Substitutions in a minibinder against TagF

The target is the bacterial type VI secretion system-associated protein TagF.

Target sequence: MKKFQLQFQPEYLNQSKYGSITAPVFFDWGDRQFPELGWSDFPVDIVEWWLNALSKMILENRDEGELSFMDGPHLIRLYRTSDTNFEFVCINRVPDMASIDLIEETEFVRNVDLGVLCSELLKTAQNIVFSCEKRNYQSKELDLLRESIKHFKNIVIN

Starting binder sequence: MSEKKVPVLVKVRKGKVSLSVPKKILEEYGNERQEEVINELMEKYEVVFDSEKYYRIMLPPEDLEEVLEKLIDEGFEIREL

Co-folded model of the target and the binder:
Amino acid sequence: MKKFQLQFQPEYLNQSKYGSITAPVFFDWGDRQFPELGWSDFPVDIVEWWLNALSKMILENRDEGELSFMDGPHLIRLYRTSDTNFEFVCINRVPDMASIDLIEETEFVRNVDLGVLCSELLKTAQNIVFSCEKRNYQSKELDLLRESIKHFKNIVIN
Amino acid sequence: MSEKKVPVLVKVRKGKVSLSVPKKILEEYGNERQEEVINELMEKYEVVFDSEKYYRIMLPPEDLEEVLEKLIDEGFEIREL
């Protein structure tokens, strides 16, 4: 059985002419990936959002949270099911031809250990920063990510 | 005569704009001109990602209004994420 991982593929890390930093970033359970294998998005932005969402859940003792992707209709709703476990509800918001509203469809559900989630998220965030610095990428979003990493470390280590 | 419109899903967050066009819906319900418009946008904007289910295009925020007006003129329906 393959272990839950947060995947980041720095070999495809790129900064566009508009300054946007992009790379594949996705959740991986081995048998399934979300949003899909090799999903490219804005890793600096979304990992910063995920660090802050999880920090909030921990500090404020919240049982629910959301991990959103910037690109596309994909999000994860987190539900705390025990002191050490989160349920990941992996959702796609699909168009309905008969309505202007979007329909939320659960693609699948997985359980993730809190400690594993924290370690994967922190590791990935640090790897994103390292990869961007190696390429001399700079952005306001990268500064925010660095700050969120410091904050998150203080929460999960302490 | 009453035709359902092909949706374009629009997401705006922190100065970033993405468009997602369902491939299967565009194929099934779209016309040749609509497919041409999406291809033109994908060629114009270099931040375009491969995906199983969606054509995915990133826009600079200053271009959003003009692109949405064109999409509406070409018969797409805009849906906000």

All structures and outcomes here come from computational predictions of the interface, not from measurements.

The first trial is I25R+F49I, and predicted binding strength is far lower than for the starting design, our initial reference. In the binder's first helix, Ile25 rests on target Pro95 and Met97, whereas arginine only hydrogen-bonds to the Pro95 backbone. Binder loop residue Phe49 lies against target Ser40, which isoleucine hardly reaches. Lost packing at either site could be responsible.

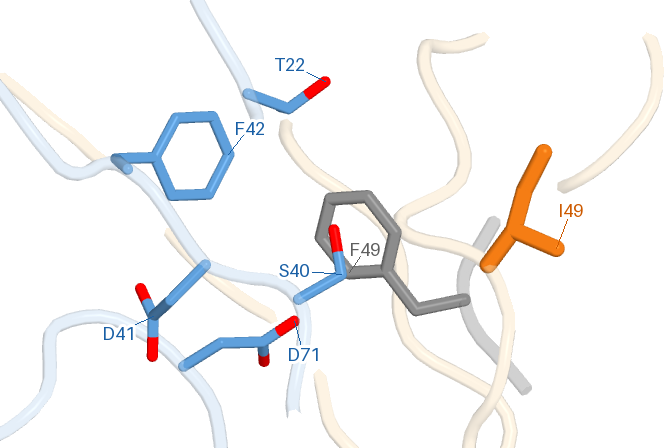
F49I, old side chain in gray and new in orange, with target Thr22, Ser40, Asp41, Phe42 and Asp71 in blue. Only one of the repeated predictions is pictured each time, with dashes for its possible hydrogen bonds; the discussion ignores those that don't recur across predictions.

The predicted outcome of F49L+M58I is a loss of binding. Binder Leu49 only grazes target Ser40, and Ile58, in the third strand, keeps methionine's contact with target Phe42 but not Asp71. Both replacements probably cover less of the target.

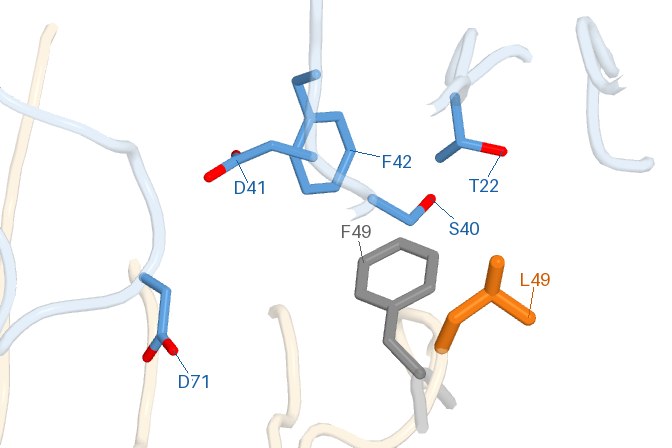
F49L near target Ser40, Asp41 and Phe42.

With P22I+R56N, the interaction is expected to be strongly favored, and this becomes the reference. In the binder's second strand, Ile22 reaches target Val94 as well as Pro95, extending a hydrophobic contact. Binder Asn56 still touches target Asp71 but gives up arginine's salt bridge to it, along with contacts to Trp39 and Ser40. Binder Val48 now meets target Thr22 and Ser40, so removing the long arginine may let that loop settle. Either substitution could drive the gain.

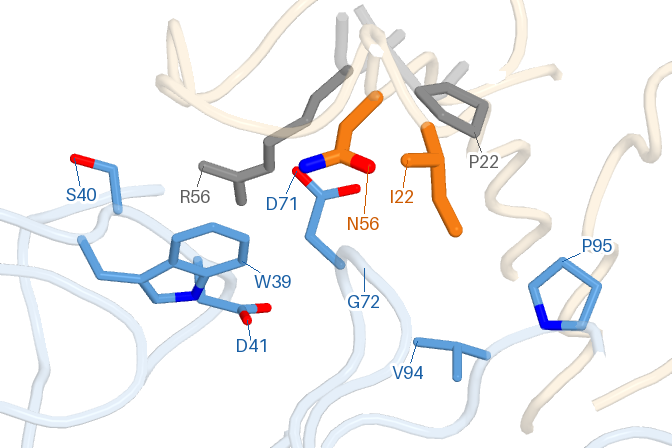
R56N and P22I with target Trp39, Ser40, Asp71, Val94 and Pro95.

K16T+E46F brings a large loss in predicted affinity. In the reference, binder Lys16 lies along target Phe42 and Met70 and pairs with Asp45, while binder Glu46 touches target Tyr18. Threonine lacks lysine's reach and charge, a plausible cause, but the variant cannot be placed reliably on the target.

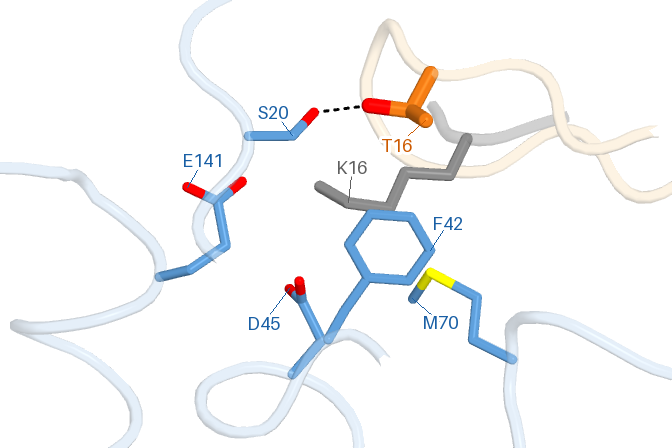
K16T with target Phe42, Asp45, Met70 and Glu141.

Carrying V48Q+F49G, the modelled complex appears less stable than the reference. Binder Gln48 adds hydrogen bonds to target Asp71 and the Asp41 backbone. Glycine, however, removes the Phe49 ring, which in this reference spans target Glu36, Gly38, Trp39 and Ser40. The new bonds apparently do not compensate.

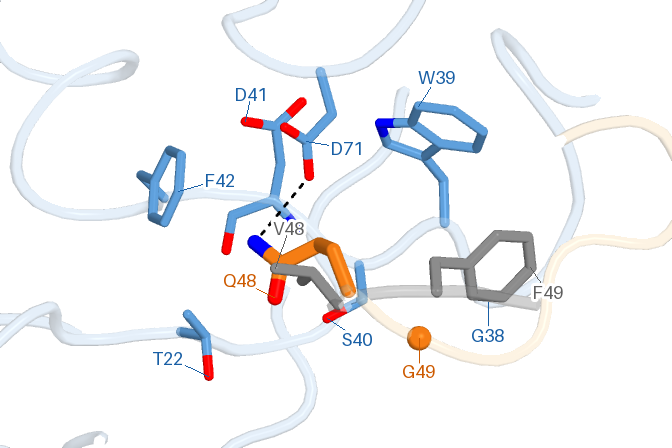
V48Q+F49G with target Trp39, Ser40, Asp41 and Asp71.

The binder with S51E+E80D is predicted to bind far less well than the reference. Its Ser51 hydrogen-bonds to target Glu36, whereas glutamate finds no lasting partner and may be repelled. The binder also docks differently, with Asp80 bonding to target Ser16 and Ser20, so these new bonds belong to a rearranged interface.

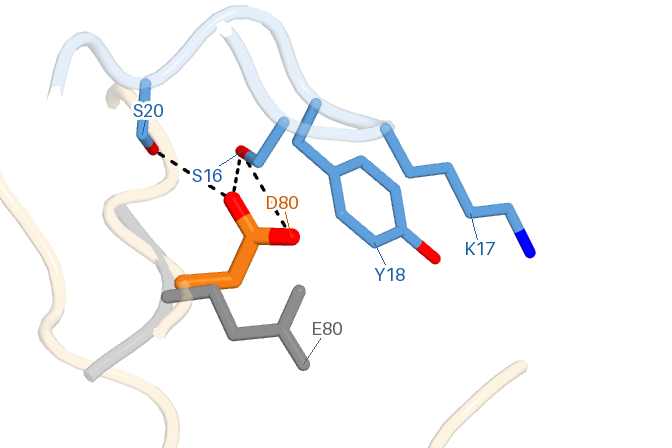
E80D, with the old binder overlaid on the new pose, near target Ser16, Tyr18 and Ser20.

Computed binding strength for N56R+L81I is far below the reference. This restores arginine where binder Asn56 meets target Asp71, and reshapes the terminal leucine that rests on target Pro73 and Arg93. No reliable binding arrangement emerges, so contacts cannot show which change matters.

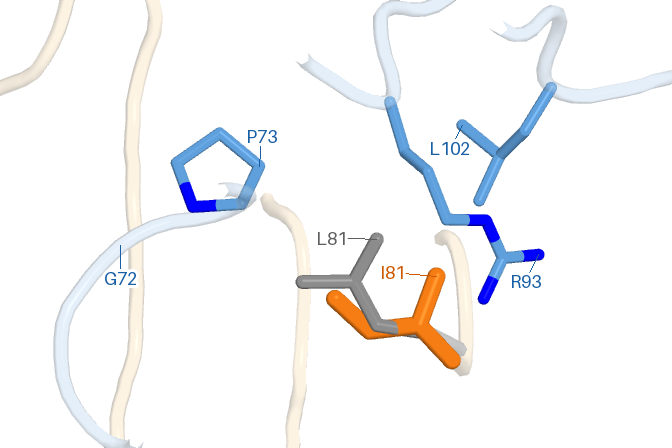
L81I, overlaid on the earlier pose, with target Pro73, Arg93 and Leu102.

The outcome of S18D+K44R is no real change in predicted binding. Binder Asp18 trades serine's hydrogen bond with target Asp71 for one with the Gly72 backbone, while putting like charges close together. Binder position 44 stays peripheral. New contacts from binder Arg79 around target Ile100 may offset any repulsion.

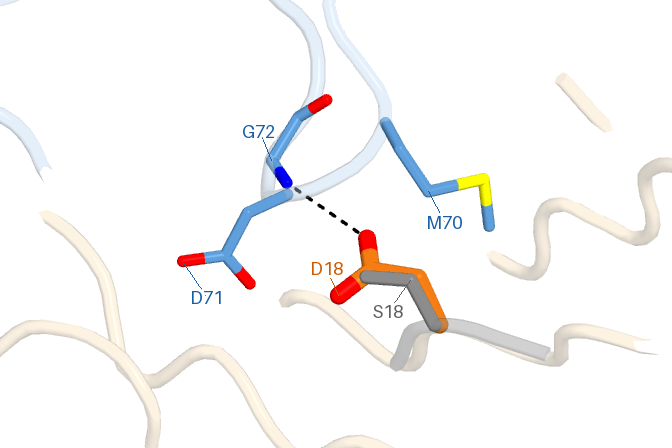
S18D beside target Met70, Asp71 and Gly72.

With K14D+M58I, binding is expected to be favored, and both substitutions join the reference. Binder loop position 14 exchanges a salt bridge with target Glu48 for a hydrogen bond to Trp49. Binder Ile58 keeps target Phe42 and releases Met70, while binder Ser18 and Asn56 gain bonds to the target backbone at Met70 and Asp71. A better fit along that stretch may help, though M58I lost when paired with F49L and cannot be credited alone.

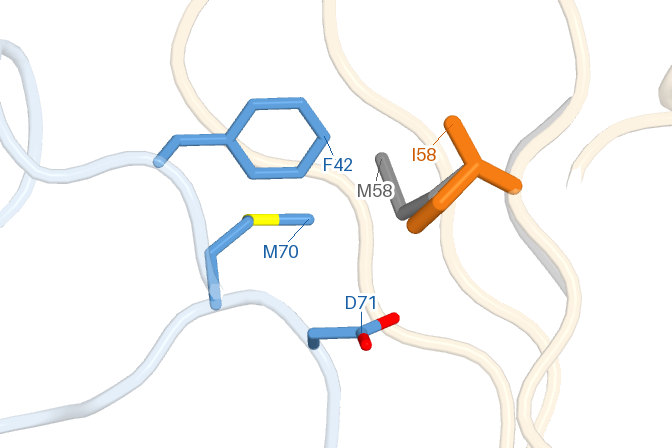
M58I with target Phe42, Met70 and Asp71.

S20T+V48M leaves predicted affinity about the same. Binder Thr20 reaches target Pro73, and Met48 adds target Asp41, Phe42 and Asp71 to valine's contacts. Meanwhile binder Leu9 leaves target Pro73, and the backbone bonds just gained disappear, so the effects may cancel.

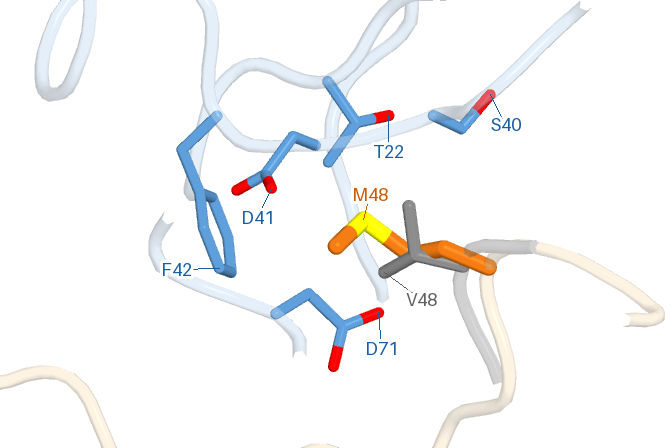
V48M among target Thr22, Ser40, Asp41, Phe42 and Asp71.

Carrying L9F+F49Y, the modelled complex appears much less stable. In the binder's first strand, Leu9 sits against target Pro73 and Pro95, but the bulkier phenylalanine meets Leu102 instead. Binder Tyr49 keeps most of the old ring's contacts and hydrogen-bonds to target Glu36. That makes position 9 the likelier culprit, without proving it.

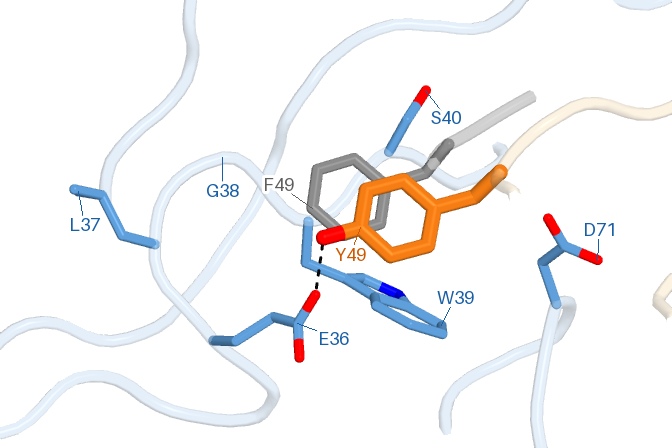
F49Y with target Glu36, Gly38, Trp39 and Ser40.

The K4M+R13E binder is predicted to fall far short of the reference. Before the change, binder Lys4 touches target Met97 and bonds to its backbone, and binder Arg13 leans on target Trp49. Losing two positive charges may suit this acidic target poorly, but the variant's placement is too uncertain to tell.

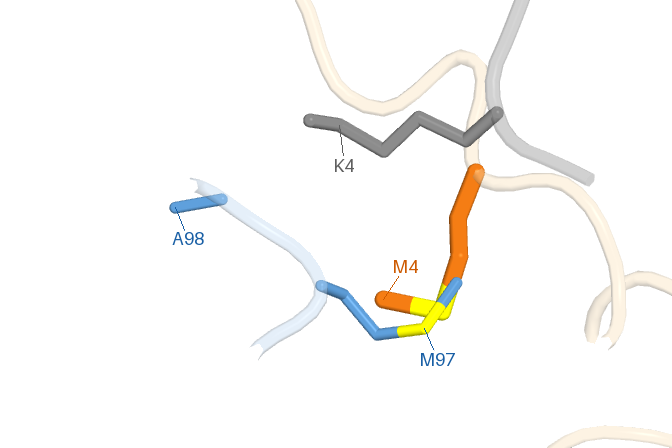
K4M, overlaid on the earlier pose, beside target Met97 and Ala98.

Predicted binding strength for R13Y+Y29Q is lower than for the reference. Binder Tyr13 keeps target Trp49 and adds Met70, but its neighbor Asp14 loses the hydrogen bond to Trp49. Binder Gln29 only brushes target Met97, which the tyrosine covered. Either loss might outweigh the added packing.

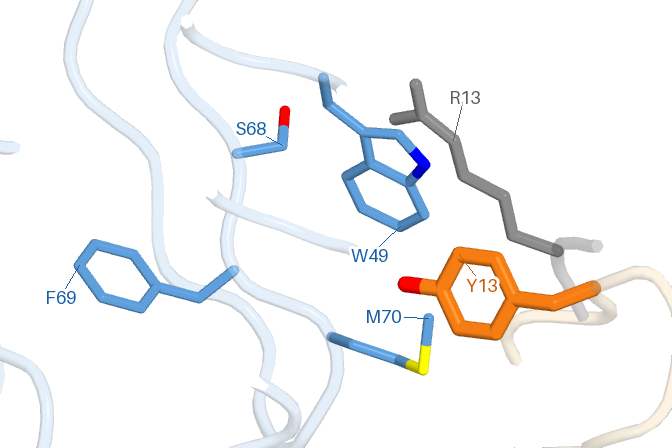
R13Y with target Trp49, Phe69 and Met70.

The computed outcome of V48M+F49G is a loss of binding. Binder Met48 makes the same broad contacts as in the neutral S20T+V48M trial, while Gly49 all but abandons the target loop from Glu36 to Ser40. The comparison points toward the missing ring.

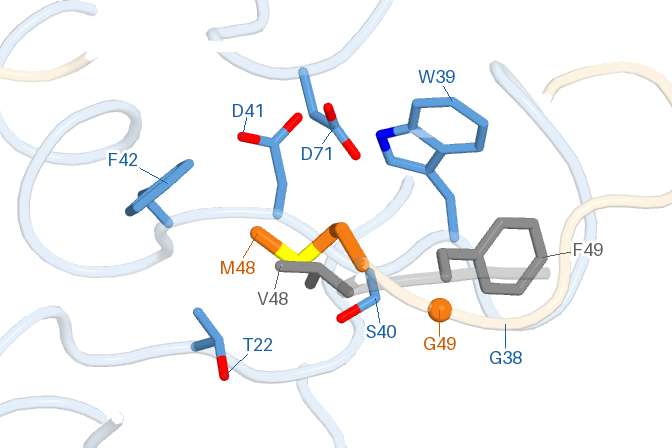
V48M+F49G with target Thr22, Gly38, Trp39, Ser40 and Phe42.

With K11N+I25L, binding is expected to be essentially unaffected, and the reference stays. Binder Asn11 bonds to the target backbone at Met70, where lysine used Phe69 and Gly72. Binder Leu25 preserves the contact with target Met97. Each seems to do much the same job as its predecessor.

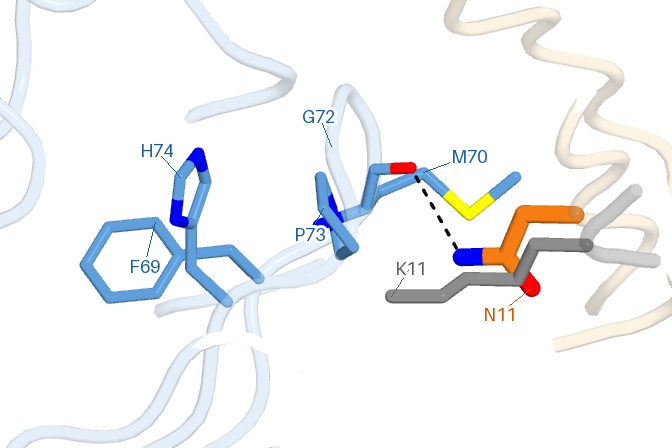
K11N near target Phe69, Met70 and Gly72.

R13L+N56D gives a large loss in predicted affinity. It replaces the binder arginine lying on target Trp49 and puts a negative charge where binder Asn56 bonds to the backbone of target Asp71. Repulsion there is plausible, but there is no dependable model of the complex to check it against.

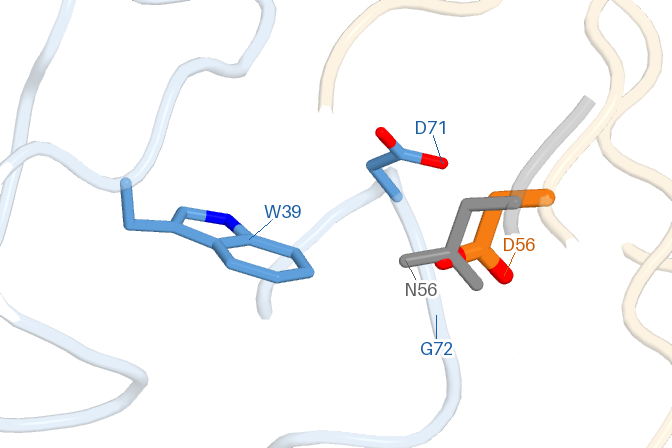
N56D with target Trp39, Asp71 and Gly72.

Carrying F49G+D50P, the modelled complex appears less stable than the reference. Binder position 50 makes no lasting contact as either residue, while glycine again removes the ring from the target loop around Trp39. That is the simplest explanation, although proline could also alter the binder loop's shape.

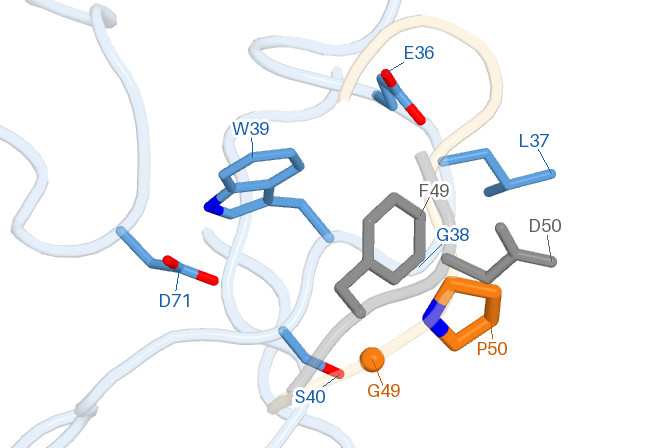
F49G+D50P with target Glu36, Gly38, Trp39 and Ser40.

The best design overall carries K14D+P22I+R56N+M58I and is predicted to bind far better than the start.

Final binder sequence: MSEKKVPVLVKVRDGKVSLSVIKKILEEYGNERQEEVINELMEKYEVVFDSEKYYNIILPPEDLEEVLEKLIDEGFEIREL

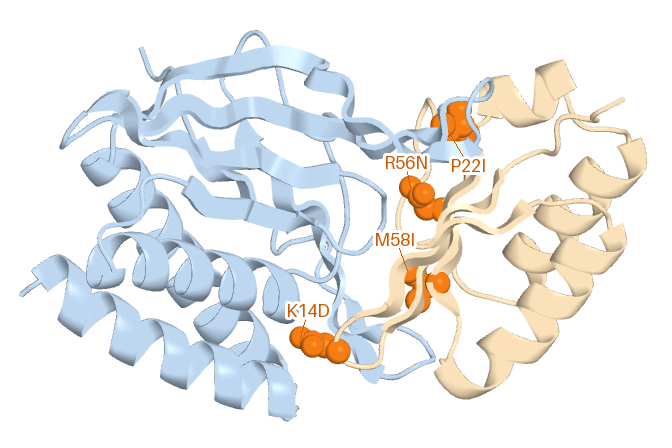
The final complex, with the target in pale blue, the binder in pale orange and the substituted side chains as orange spheres.

The predictions favor a binder that covers TagF's exposed nonpolar side chains: binder Leu9 on target Pro73 and Pro95, Ile22 on target Val94 and Pro95, and Tyr29 plus isoleucine or leucine at 25 on target Met97. They also favor phenylalanine at binder position 49, against the target loop from Glu36 to Ser40. Every variant replacing it loses, though always alongside a second substitution.

Along the target backbone from Phe69 to Gly72, the preference is for hydrogen-bonding side chains, including a compact, neutral Asn56 and lysine or asparagine at binder position 11. Nearby, the favored set has binder Arg13 and Asp14 at target Trp49, a long, positive Lys16 at target Asp45, and a hydrophobic Ile58 on target Phe42.

As far as paired substitutions can show, the predictions argue against a charge at binder position 56, a bulky ring at 9, an acid at 51 facing target Glu36, and removal of binder Arg13 or Lys16. Extra contacts from a larger residue at 48 bring no predicted gain in any pairing tried.